# Mutating a minibinder against the Bacillota beta sliding clamp

The starting design was a helical, 68-residue minibinder seated on a loop-rich surface of the Bacillota beta sliding clamp, the ring that tethers DNA polymerase to DNA.

Target: MKFNIEKREISTLTALVHRAASNKSTIPVLSGLHISIDPETGLTMTATDMEIGIKASTTNVDVVEAGSVLVNAAYFADFIRLLPDTIISFELNKEASKLNISYGRSSSKLNIYLESEYPDLPISKMEHKVTIPQDILKEGLRKTSFAAAANHFRQVFTGVLFDQMPGGVMKIVASDTHRLAYYTCALEKQDIESFKFVIPIRTVNEIMRFLEDSPEPINIATSENNVIFYKEDVLLLSRLIEGQYPNYESVIPANFTTEINVKTKILASSLGRAKTMPTDDKFQIQHVQFILQQQEAILNSYSESMGEISEVIEDIEIQGETDLKIAFNTNYFLDAIKIFESECDSVIIKFSGALSPALIKNPEKENYLYILVPMRTNN

Starting binder: DEDEEEEEAEKYLRQYFSPESIEIIMERLGSKDDIMDLILFAMQVAVNNPDLSDEELLEAYLEEKEKQ

Below, residues numbered up to 68 are the binder's, and all higher numbers are the target's. The binder's first helix gathered Y12, Q15 and Y16 around target H178. Its third helix laid M36, L40, M43 and V47 along a largely nonpolar stretch running from target F153 to P357. Structures and outcomes alike came from computation, not from an assay.

## 1. E10->I

E10->I impaired predicted binding, so the starting design stayed. The first-helix glutamate had rested against target F283. Isoleucine might seem a natural partner for that ring, but the variant could not be placed reliably, leaving no contacts to explain the loss.

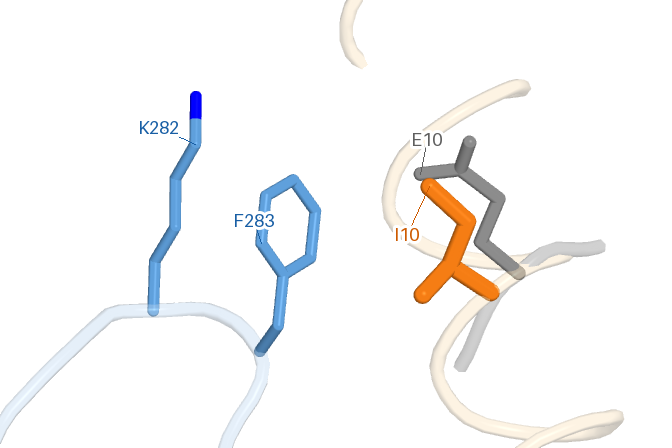
E10->I beside target K282 and F283, with the old side chain gray, the new one orange and target residues blue. Here and below, any dashes link polar atoms that lie close in one sampled model; the text counts only contacts that most of the models share.

## 2. S18->L

Against the starting design, S18->L was predicted to bind more strongly, and it was kept. This loop serine had touched target N379, whereas leucine lay along R376, T377 and N378. The larger side chain probably buried more of that segment, outweighing a lost salt bridge between binder R14 and target D281.

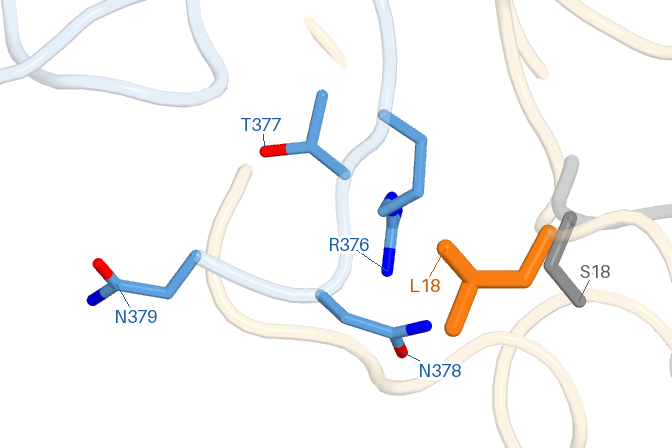
S18->L with target R376, T377, N378 and N379.

## 3. Y12->E + M43->V

The predicted affinity of Y12->E + M43->V rose above the best design so far, and both mutations went forward. Glutamate gave up tyrosine's packing on target H152 and H178 and its hydrogen bond to the N151 backbone, making a side-chain hydrogen bond to H178. Valine kept V251 and exchanged T177 for V373, a plausible nonpolar match. Neither mutation was tested alone, so the credit could not be divided.

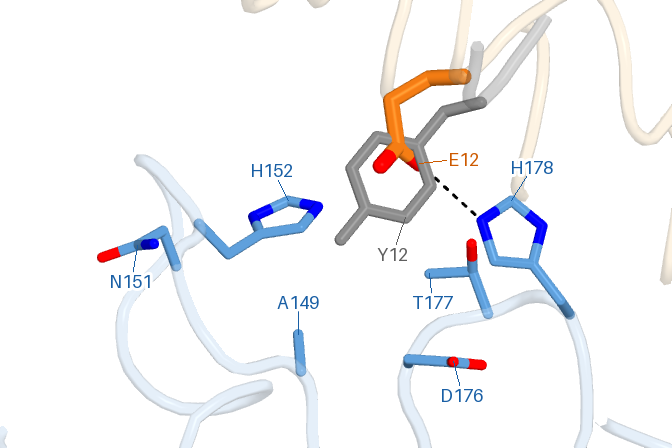
Y12->E near target N151, H152, D176 and H178.

## 4. A9->L + E12->L + M36->I

The binder with A9->L + E12->L + M36->I was a stronger predicted hit, and all three were retained. On the first helix, L9 reached target F153 where alanine had made no lasting contact, and L12 traded glutamate's hydrogen bond for packing against F153 and H178. I36 kept H152 and R154. Together they may have given these rings better hydrophobic cover.

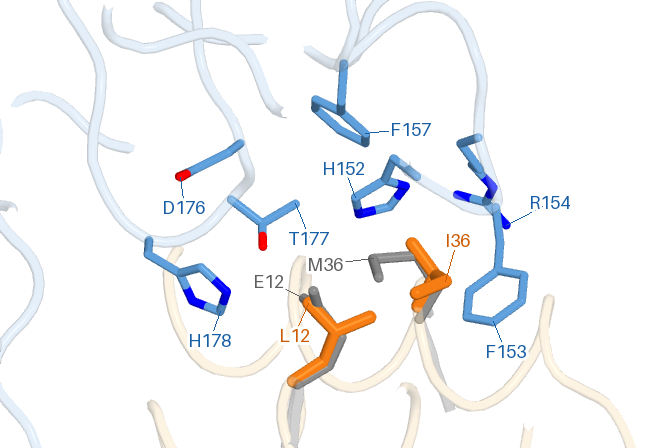
M36->I and E12->L among target H152, F153, R154 and H178.

## 5. A46->P

With A46->P, the modelled hold was looser than in the best design so far, so alanine stayed. The backbone hydrogen bond to target S356 survived, and the contacts did not explain the decline. Proline lacks an amide hydrogen and may have strained the third helix.

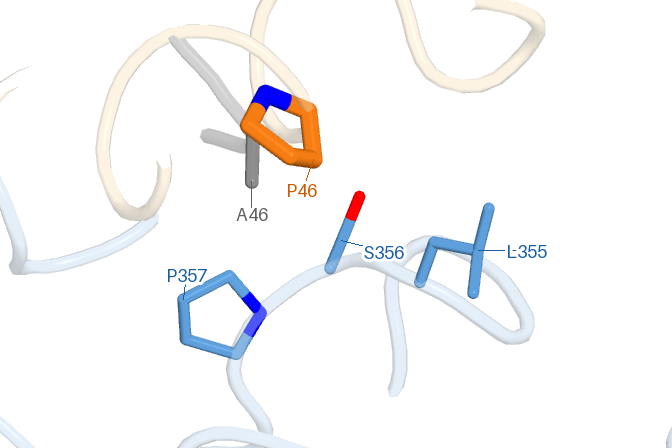
A46->P beside target L355, S356 and P357.

## 6. E5->A + K11->G + I39->A

Variant E5->A + K11->G + I39->A behaved as a poorer binder in the prediction and was dropped. A5 still met target F153, G11 only grazed the target as lysine had, and A39 lost a faint contact with T177. Glycine could have destabilized the first helix, though no single mutation could be blamed.

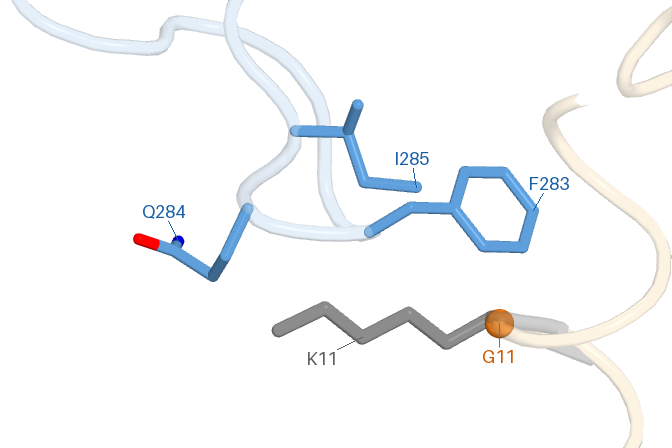
K11->G near target F283, Q284 and I285.

## 7. Y16->Q

Y16->Q improved computed binding and joined the design. Glutamine preserved the contact with target V373, while its backbone gained a hydrogen bond to the backbone of R376. A slimmer side chain perhaps let the two main chains settle closer together.

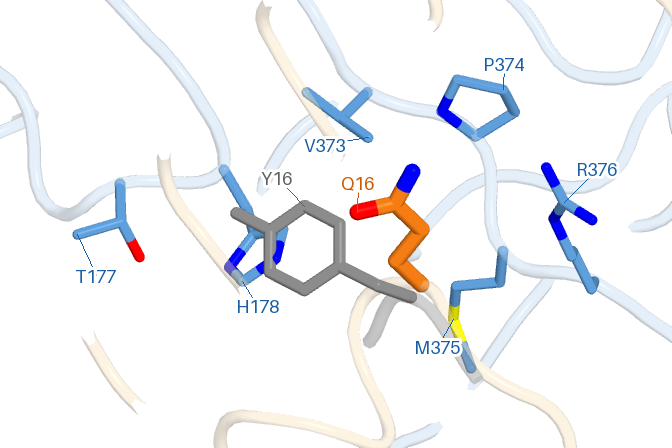
Y16->Q with target H178, V373, M375 and R376.

## 8. V47->A

Compared with the best design so far, V47->A was predicted to be weaker, and valine remained. It had fitted against target V251, P253 and P357, and alanine no longer reached P253. Removing two methyl groups likely left this nonpolar patch underfilled.

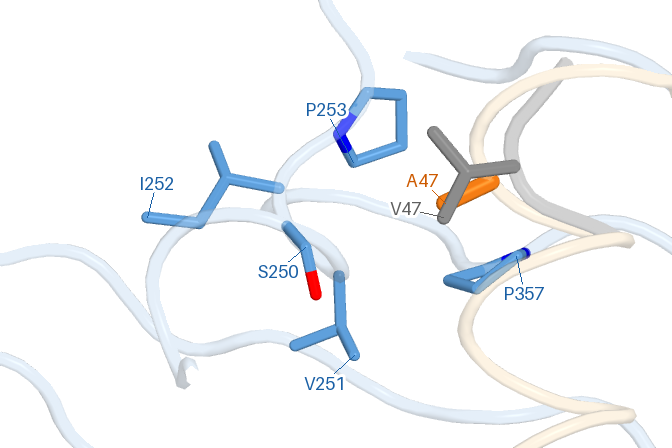
V47->A facing target V251, P253 and P357.

## 9. E8->A + L12->E

The expected affinity of E8->A + L12->E stayed about level with the best design so far, and neither was adopted. On the first helix, A8 touched target F153 just as glutamate had. E12 replaced packing on H152 and H178 with a hydrogen bond to H178. New hydrogen bonds from binder Q16 to T177 and H178 may have offset the lost packing.

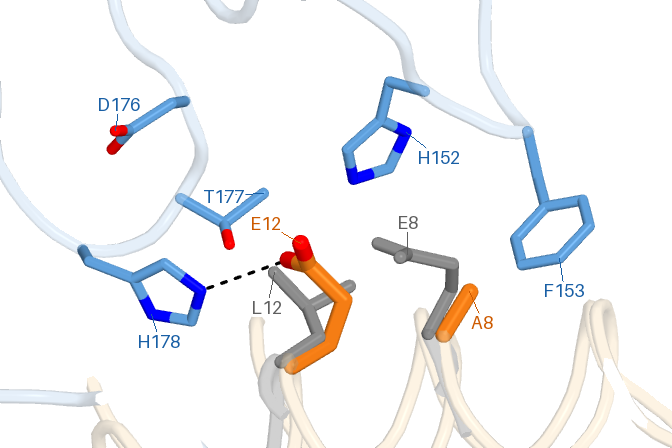
L12->E and E8->A near target H152, F153 and H178.

## 10. E8->A

E8->A alone gave a predicted hit comparable to the best design so far and was not carried forward. Either side chain leaned on target F153, suggesting that this contact did not need the carboxylate.

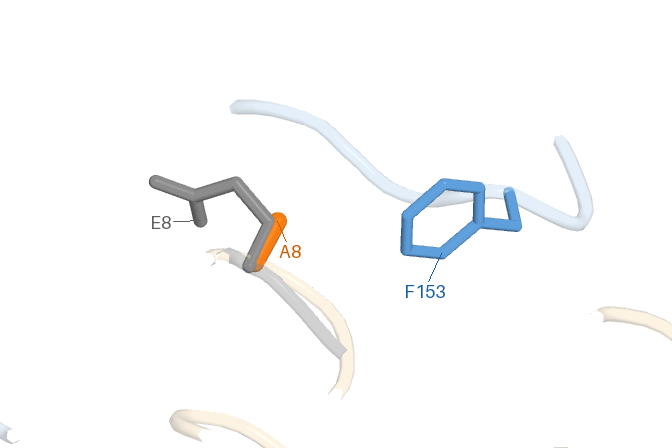
E8->A beside target F153.

## 11. Q16->Y + I39->M + V47->A

Judged against the best design so far, Q16->Y + I39->M + V47->A had a looser computed grip and was set aside. Tyrosine added packing on target H178 and a hydrogen bond to the T177 backbone, while binder Q15 lost its bond to Y332. M39 found no steady partner, and A47 kept all three of valine's neighbors this time. The result agreed with the earlier single mutations at 16 and 47, leaving methionine's effect unknown.

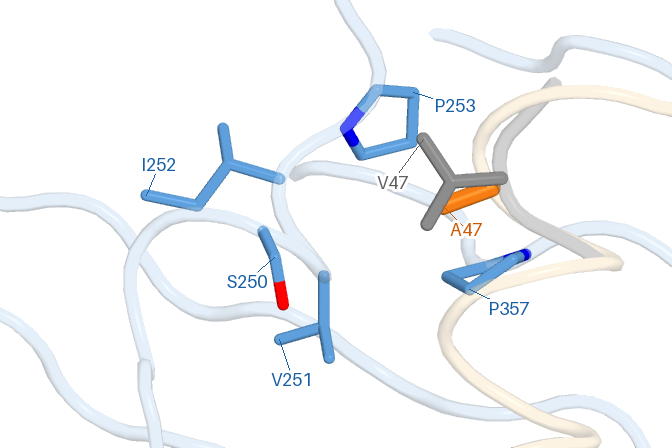
V47->A, one of this variant's mutations, with target V251, P253 and P357.

## 12. L12->E

On its own, L12->E was modelled as a severely compromised binder, so leucine stayed. Packing against target H152 and H178 again gave way to a hydrogen bond with H178, and binder R14 and Q16 both lost bonds to the R376 backbone. Burying a charge can be costly, but glutamate had been tolerated in variants 3 and 9, so its effect seemed to depend on context. In variant 9, removing nearby E8 may have eased repulsion along the helix, although variant 3 carried both glutamates.

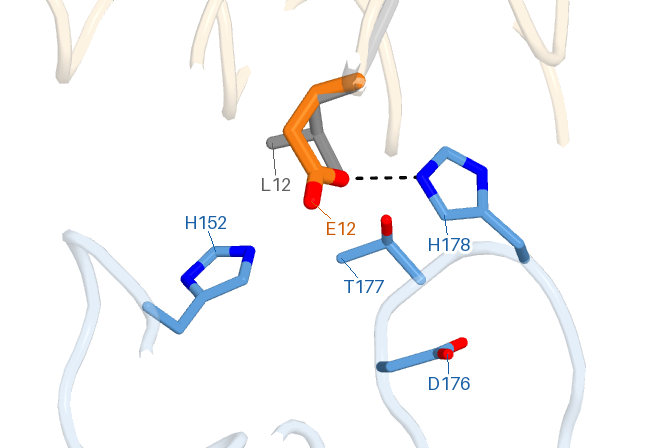
L12->E among target H152, D176, T177 and H178.

## 13. I36->V

I36->V hardly moved predicted binding, and isoleucine was retained. Valine touched the same target residues, H152, F153 and R154, so the extra carbon appeared dispensable.

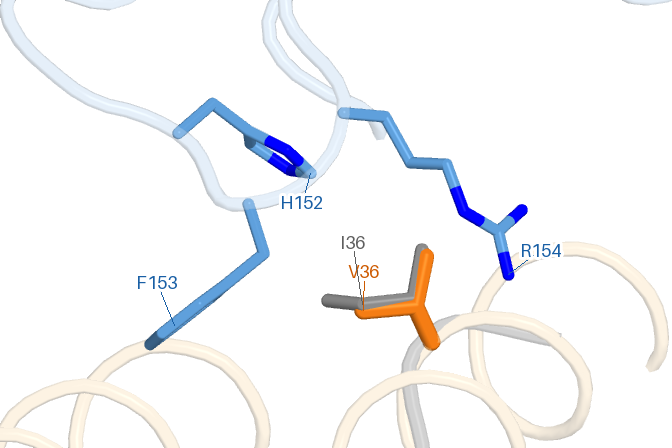
I36->V against target H152, F153 and R154.

## 14. L9->F

Next to the best design so far, L9->F was predicted to be far weaker and was discarded. Leucine had nestled against target F153, but phenylalanine made no stable target contact, and binder E8 lost F153 too. The bulky, rigid ring probably could not fit where leucine had.

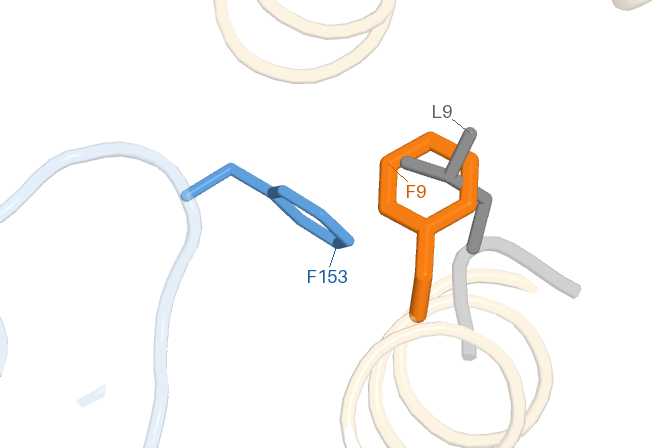
L9->F near target F153.

## The resulting design and what the target wants

The overall best was variant 7, carrying A9->L + Y12->L + Y16->Q + S18->L + M36->I + M43->V relative to the start. It was predicted to bind far better than the starting design, with a confidently modelled interface.

Final binder: DEDEEEEELEKLLRQQFLPESIEIIMERLGSKDDIIDLILFAVQVAVNNPDLSDEELLEAYLEEKEKQ

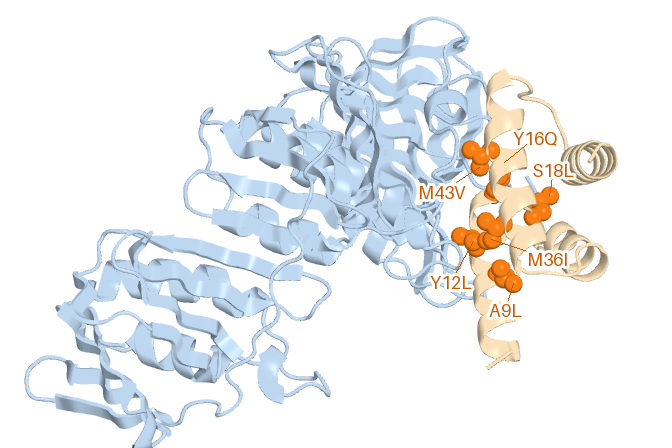
The final complex, with the target pale blue, the binder pale orange and side chains that differ from the start as orange spheres.

The predictions favored aliphatic side chains around target H152, F153 and H178: leucine at binder positions 9 and 12, and isoleucine or valine at 36. Along target V373 to T377, they preferred glutamine at 16 and leucine at 18, while the patch of V251, P253 and P357 favored valine over alanine at 47. Position 8 accepted glutamate or alanine. The modelled interface also included nonpolar packing by L40 and V43, hydrogen bonds from Q15, and salt bridges from D37 to target R154 and D54 to target R376, though none was tested separately.

The predictions argued against phenylalanine at 9, isoleucine at 10, proline at 46 and, less certainly, glycine at 11. Glutamate at 12 was risky, tolerated in some combinations but very costly alone in the best design.